An arginine on a loop, beside a stretch of helices rich in aromatic side chains, marks the binding site on this bacterial TetR family transcriptional regulator. The binder is a 65-residue minibinder. All structures and binding effects here are computed, and none has been tested by experiment.

Target sequence: MPRPKEDEREDVRALVLEKAKALFLRIGYNKITMRKIAEEIGYTPGTIYLYFKNKEEILYELHNQGFELLYQYKLNVARAANSSAFDRLREGGKTYLAFAFDHPDYYELMFNMPEPHHFLTCLQEAESGERGVTQIDYAMRSYEFLKQTILDCISEGSLPDADPDVMTFAFWSFVHGVVSLTIRKRIPYPQAASQAFAVAAIDFFMHIIHQQLSHTEHKELS

Starting binder: MSELVKFLESLAEDAIERGNDPLVFLTLALMETYAQFFVEDEDEAEEVQRIIDEIIEEWAKRAKS

Predicted starting complex, target first:
């Protein structure tokens, strides 16, 4: 009995995404071609073009998958609505680590491909109101979530009343660096210890911030 | 920017000397993000990555002793 080709097309599309992800990570995005992807899964380039216009469209879909997953992690932090904004910021950093440790492949794609500057360029265009073909999607939602948490910290007095965009980039930059060093195994600890130490580094950073950046001394830490 | 890297390198070296591992990690994390996102010159970015590797090597030696 012949089977519907629709199910075969869905399976092929998913296989293209899976194999392209592996190739981008193993060989590097710039060196991979649609022909190489087709070879890896045993199809012609023409067959791959039925599903994706170019490798940029494949990467875009993989980015979307990664940022959607990150967004789901962030929703779990939002459910702790009875905590202070500063506690949500701390837990948000740890949740970001959890995402990156659970999904290091997506993390590399999201922030380093096609190149690191691409991510910042997309954020900058969205902030300035330029309406390029930027698919303001889960990446922008994640950024705005962090920025709103920073604003809430300022409002409750746990962070100084200063430029929230600068603070948002500073917090992201620290957490990203922790993730990057850990995932790339660039620190002198075994992997399991490295992840635990990364979590402790976030707690240490948040402790320093609390002690040094509060512009008023108060007993009510939220 | 080279002044920022020199400052962070000095801070990391001091933190290693004091055995303040979280501060070493914090400093390296900032240098990593800086090299990846805020340096467009490939030669400069490679130099910062080389400095990171040197600090990590020194840090590893101190952890052993």
């Amino acid at each position: 009995m012949p089977r519907p080709k629709e199910d075969e097309r869905e399976d092929v599309r998913a296989l293209v995404l899976e194999k392209a992800k592996a190739l981008f990570l193993r060989i590097g995005y710039n060196k991979i071609t649609m022909r190489k992807i087709a070879e890896e899964i045993g199809y012609t380039p023409g067959t791959i073009y039925l599903y994706f216009k170019n490798k940029e469209e494949i990467l875009y879909e993989l980015h979307n998958q990664g940022f959607e997953l990150l967004y789901q992690y962030k929703l779990n932090v939002a459910r702790a609505a009875n905590s202070s904004a500063f506690d949500r910021l701390r837990e948000g950093g740890k949740t970001y680590l959890a995402f990156a440790f659970d999904h290091p492949d997506y993390y590399e794609l999201m922030f380093n491909m096609p190149e690191p500057h691409h991510f910042l360029t997309c954020l900058q265009e969205a902030e300035s109101g330029e309406r390029g073909v930027t698919q303001i999607d889960y990446a922008m939602r994640s950024y705005e979530f962090l920025k709103q948490t920073i604003l809430d910290c300022i409002s409750e007095g746990s962070l100084p009343d200063a430029d929230p965009d600068v603070m948002t980039f500073a917090f992201w930059s620290f957490v990203h660096g922790v993730v990057s060093l850990t995932i790339r195994k660039r620190i002198p600890y075994p992997q399991a210890a490295s992840q635990a130490f990364a979590v402790a580094a976030i707690d240490f950073f948040m402790h320093i911030i609390h002690q040094q950046l509060s512009h008023t001394e108060h007993k009510e830490l939220s | 920017m080279s002044e920022l890297v020199k400052f962070l390198e000095s801070l990391a070296e001091d933190a290693i000397e004091r055995g303040n591992d979280p501060l070493v990690f914090l400093t390296l994390a900032l240098m990593e993000t800086y090299a990846q996102f805020f340096v467009e010159d490939e030669d400069e970015a490679e130099e910062v990555q080389r400095i990171i590797d040197e600090i990590i090597e020194e840090w590893a030696k101190r952890a052993k002793s």

That arginine is the target's R186, and the binder meets it with E32 from helix 2 and Q49, D53 and I56 from helix 3. Binder helix 2 also lies along the target's helices, with D21, P22 and F25 against target F197, A29 and L30 against target F174, and Q36 and F37 against target H176. Each variant is built from the best design so far, called the parent, and compared with it. Swaps are always in the binder.

Problem: What happens when E32->M replaces an acid in helix 2 with a neutral side chain?

Solution: Predicted binding is reduced. E32 forms salt bridges with target R184 and R186, hydrogen-bonds to S180 and rests against G177 and L181. Methionine cannot pair with the arginines, a likely reason why the variant has no reliably modeled position on the target.

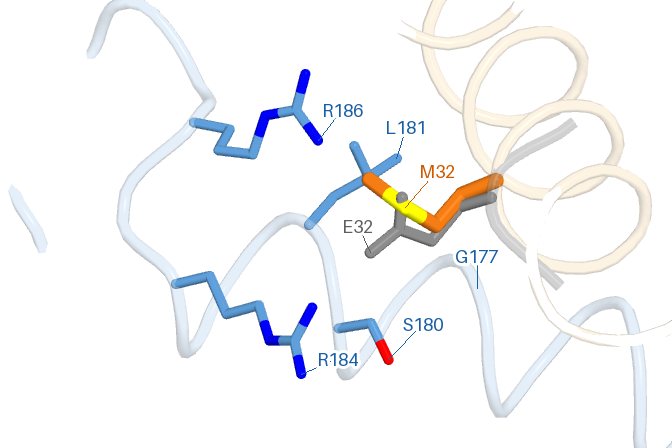
E32->M, with the old side chain gray, the new one orange, and target G177, S180, L181, R184 and R186 blue. The close-ups each come from a single predicted structure, whose polar contacts are dashed; only those that persist from model to model count as bonds in the text.

Problem: How does L30->K, also in helix 2, fare?

Solution: It is predicted to weaken binding. L30 lies against target F174. The variant's placement is uncertain, but burying a charge beside that ring is probably costly.

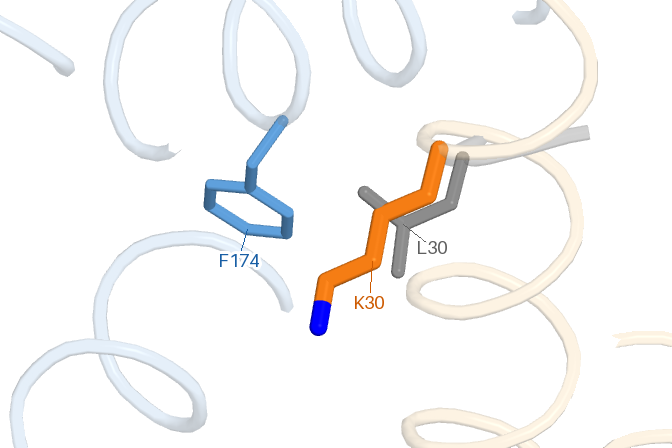
L30->K beside target F174.

Problem: What comes of adding two methyl groups to helix 2 with A29->V?

Solution: Predicted binding falls. A29 fits against target F174, G177 and V178, where the glycine allows a close approach. Branched valine may be too bulky, though no dependable bound structure shows this.

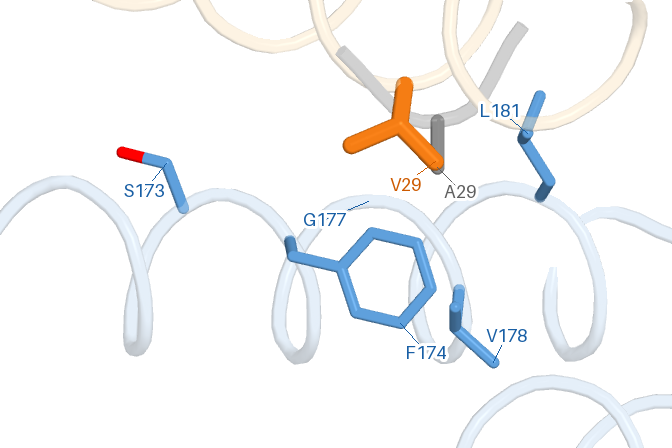
A29->V among target S173, F174, G177, V178 and L181.

Problem: Does E40->S, in a binder loop, make a difference?

Solution: Predicted binding is about the same, and the parent stays. E40 has no lasting contact with the target, so there may be little to lose, although the variant's own placement is uncertain.

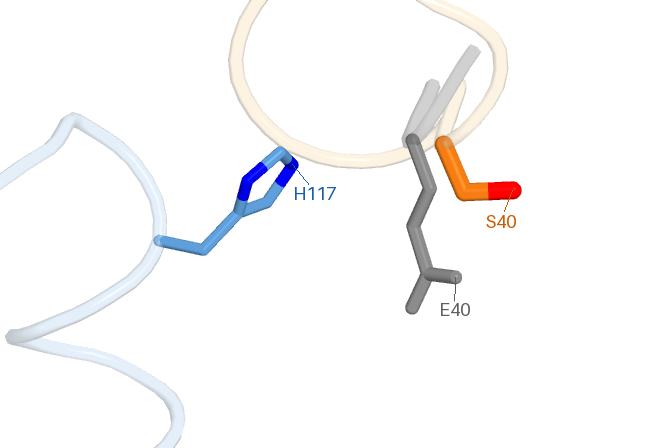
E40->S near target H117.

Problem: What does trimming one carbon from helix 3 with I56->V do?

Solution: It leaves predicted binding essentially unchanged. Both side chains rest against target R186, so valine seems to do the same job. I56 is kept.

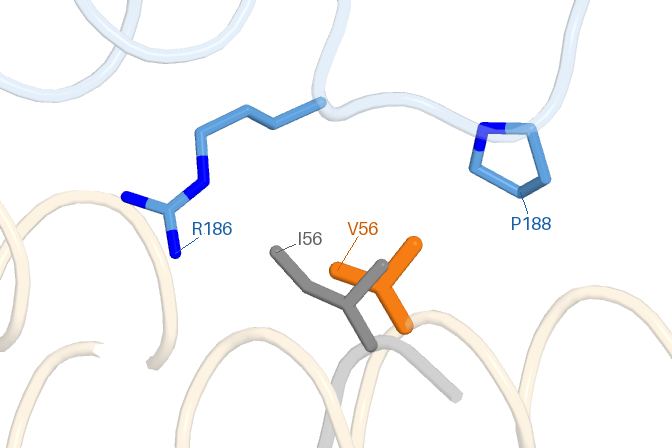
I56->V with target R186 and P188.

Problem: How do L28->E and F37->M act together in helix 2?

Solution: The pair is predicted to weaken binding. L28 only grazes target L181, whereas F37 nestles among target F111, P116, L120, W172 and H176. The variant cannot be placed with confidence, and the lost ring, the added charge or both could be responsible.

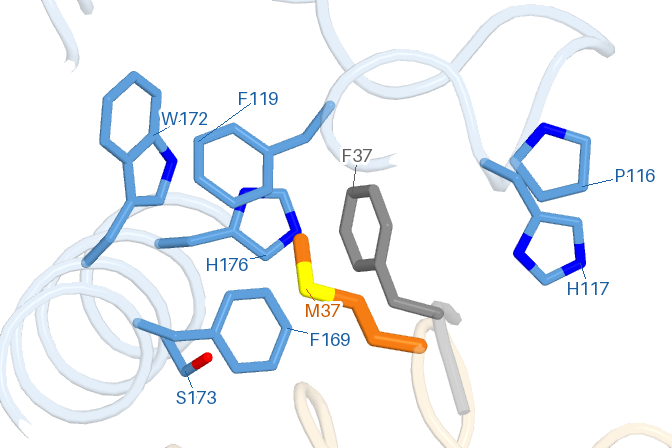
F37->M with target residues including P116, F169, W172 and H176.

Problem: What about E32->K in helix 2 with E40->D in the loop?

Solution: Predicted binding is reduced, and the bound arrangement is unclear. Lysine puts a positive charge where E32 pairs with target R184 and R186, while E40 has no regular partner. Losing the acid at 32 is the likelier cause, in line with E32->M, but the two swaps are not separated.

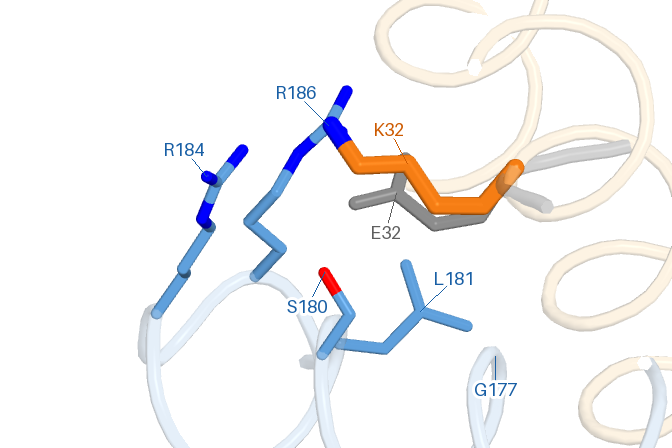
E32->K laid onto the parent's pose, with target G177, S180, L181, R184 and R186.

Problem: D53->E lengthens an acid in helix 3. What follows?

Solution: Predicted binding holds about level, and D53 stays. Its salt bridge with target R186 gives way to a glancing touch, and binder E32 loses its bridge to target R184. The contacts do not explain why these losses cost so little.

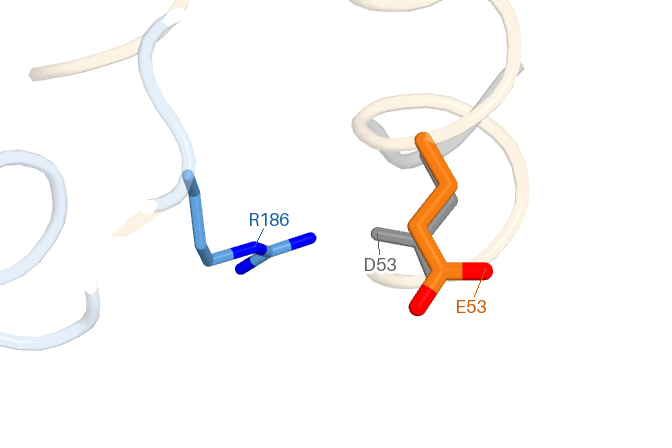
D53->E beside target R186.

Problem: How does helix 2 respond to P22->L with Q36->W?

Solution: These swaps are predicted to weaken binding. P22 sits against target F197 and F204, and Q36 hydrogen-bonds to target H176 and S180. Tryptophan may crowd that polar spot, but with two changes and no trustworthy model of the complex, the cause remains open.

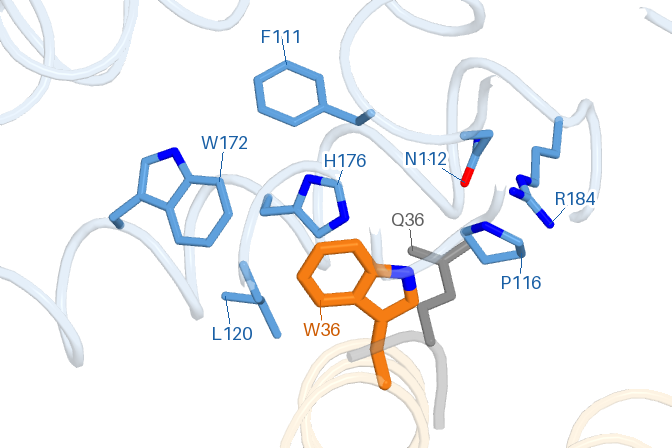
Q36->W with target residues including F111, N112, W172, H176 and R184.

Problem: What if helix 2 gains two hydroxyl groups through P22->S and F37->Y?

Solution: Predicted binding is much the same, and neither swap is kept. S22 retains target F204 but loses F197. Y37 preserves most of the ring's packing and hydrogen-bonds to the backbone of target F111. The swaps may each be neutral, or they may cancel.

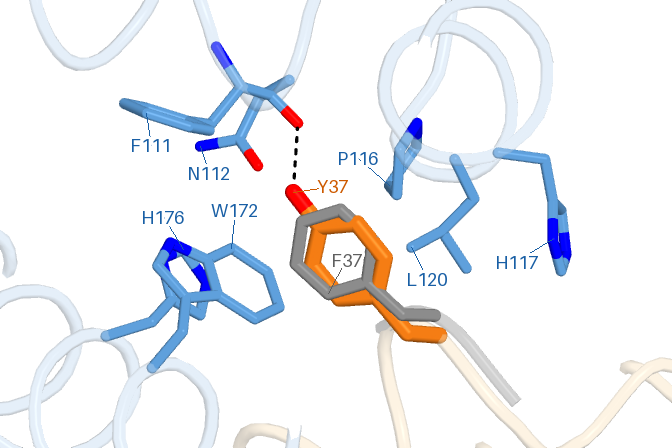
F37->Y with target F111, N112, P116, H117, L120, W172 and H176.

Problem: What results from L30->F in helix 2 with A63->L in helix 3?

Solution: Predicted binding is improved, and this variant becomes the parent. F30 keeps target F174 and also reaches F205. L63 meets target P188 and Y189, where alanine has no steady contact, although binder W59 loses its touch on Y189. Both larger side chains plausibly bury more nonpolar surface, and neither can take the credit alone.

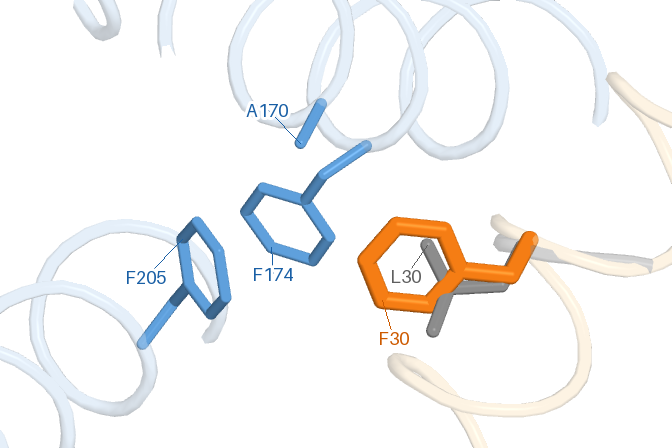
L30->F with target A170, F174 and F205.

Problem: Does removing a charge near the end of helix 3 with K64->A matter?

Solution: Predicted binding is effectively unchanged, so K64 remains. Neither side chain engages the target consistently. Binder W59 regains contact with target Y189, with no evident benefit.

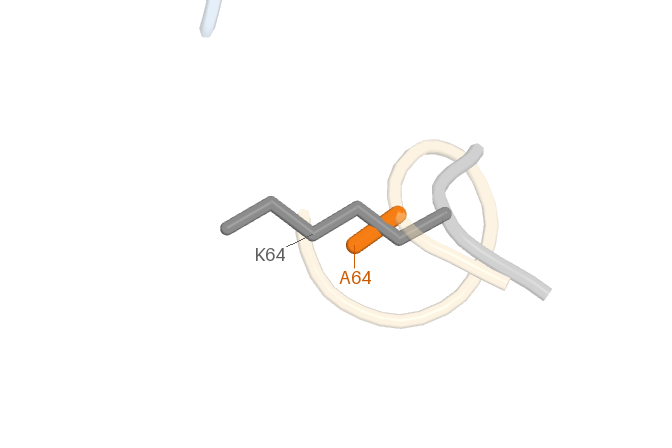
K64->A, with no target residue close enough to be drawn.

Problem: What does D21->W, an acid exchanged for a large ring early in helix 2, bring?

Solution: It is predicted to strengthen binding greatly, and W21 joins the parent. Both residues lie against target F197, but an indole offers that ring a broad nonpolar face, probably a better match than a charged carboxylate. Elsewhere, binder F30 gains target S173, and binder W59 recovers target Y189.

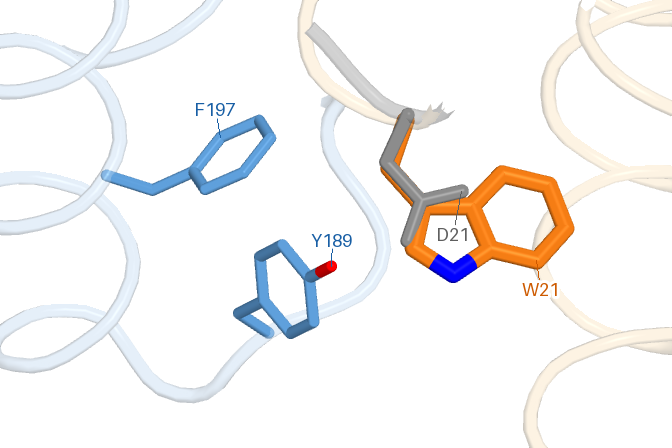
D21->W with target Y189 and F197.

Problem: How does moving a side-chain branch with L63->I affect helix 3's fit?

Solution: Predicted binding hardly moves, and L63 stays. Both isomers cover target P188 and Y189, suggesting that exact shape matters little here.

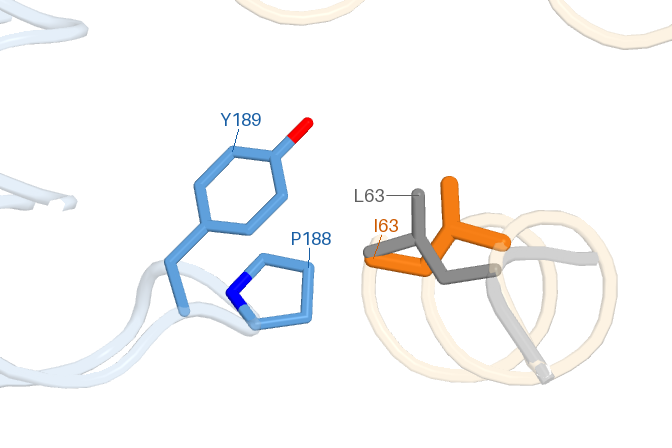
L63->I with target P188 and Y189.

Problem: What happens when I56->Q puts an amide in helix 3?

Solution: Predicted binding is sharply reduced. Q56 still lies against target R186 and even adds I187, so lost contact is no explanation. Since valine is tolerated in an earlier parent, the position probably needs nonpolar character, and an amide may be buried there without hydrogen-bond partners.

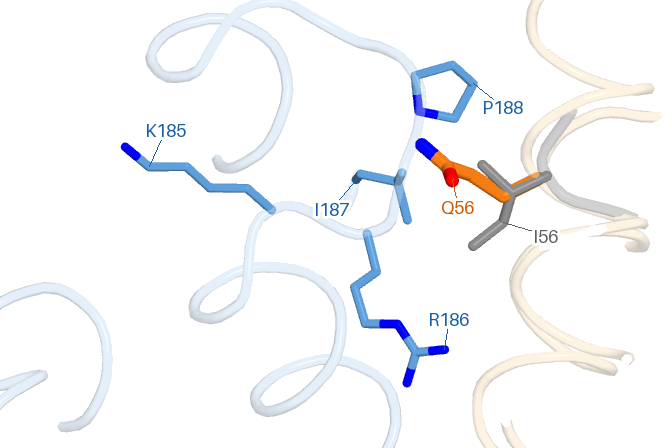
I56->Q with target K185, R186, I187 and P188.

Problem: What is the effect of F25->A in helix 2?

Solution: The swap is predicted to weaken binding. F25 fills a pocket of target V178, L181, I187, F197, A198 and A201. Alanine reaches only F197, presumably leaving a cavity. Binder F30 also loses target F205, and binder A60 loses target P188.

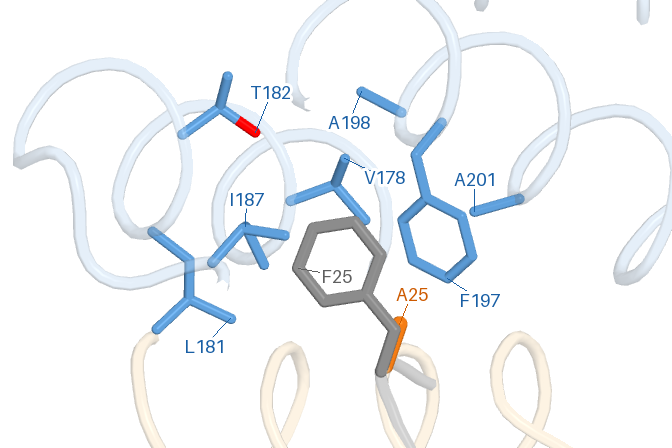
F25->A among target V178, L181, T182, I187, F197, A198 and A201.

Problem: How do P22->F and F30->Y fare together in helix 2?

Solution: Predicted binding is reduced. F22 adds target A200 and A201 to proline's contacts with F197 and F204. Y30 gains a hydrogen bond to the backbone of target A170 but loses F205. Crowding at 22 or the cost of burying a hydroxyl at 30 could outweigh the new contacts, and this variant cannot tell them apart.

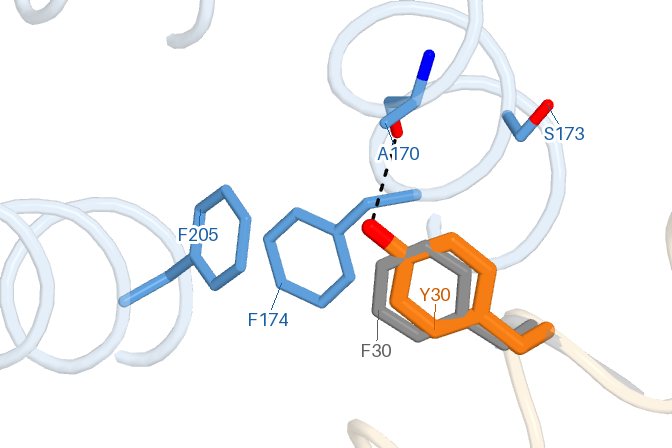
F30->Y with target A170, S173, F174 and F205.

Problem: What does P22->K do on its own in helix 2?

Solution: It is predicted to strengthen binding and is carried forward. K22 keeps target F197 and F204 and adds A200, perhaps laying its carbon chain along them while its charge stays in water. Binder L23, A29 and F30 lose contact with target F204, F174 and F205, respectively, so the contacts explain the gain only in part.

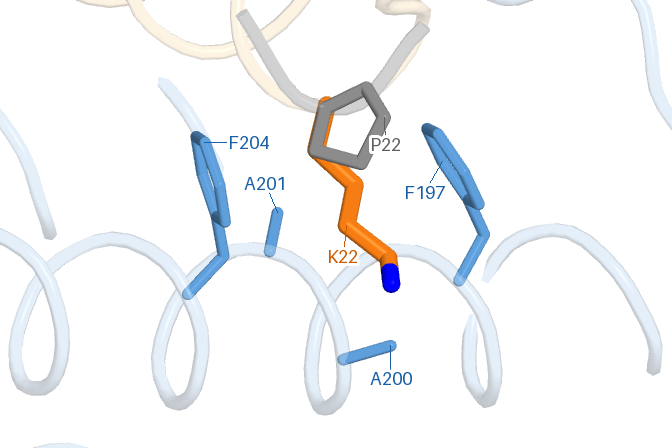
P22->K with target F197, A200, A201 and F204.

This variant is the best design overall. It carries D21->W, P22->K, L30->F and A63->L, and its predicted binding is far stronger than that of the starting binder.

Final binder: MSELVKFLESLAEDAIERGNWKLVFLTLAFMETYAQFFVEDEDEAEEVQRIIDEIIEEWAKRLKS

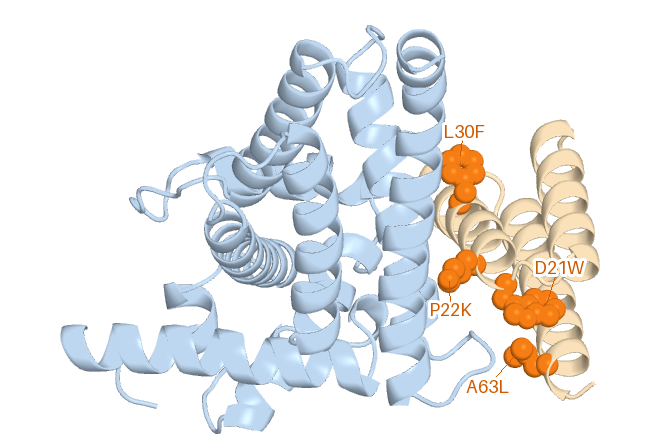
The final complex, with the target pale blue, the binder pale orange and the side chains that differ from the start as orange spheres.

For this target, the predictions favor a helix with aromatic side chains at binder position 21, against target F197, and at 25, in the neighboring pocket. Lysine is preferred to proline at 22, and a small alanine suits 29, opposite target G177. They also favor an acid at 32, facing target S180, R184 and R186. The best design keeps hydrogen bonds from binder T33 and Q36 and a ring at 37 beside target W172 and H176, though none of these is tested alone.

Along the target's loop from R186 to Y189, the predictions favor isoleucine or valine at binder position 56. Leucine at 63 helps in combination with phenylalanine at 30, and isoleucine serves about as well at 63. The changes to avoid are a polar amide at 56, lysine at 30, extra bulk at 29, loss of the ring at 25, and a neutral or positive replacement for the acid at 32.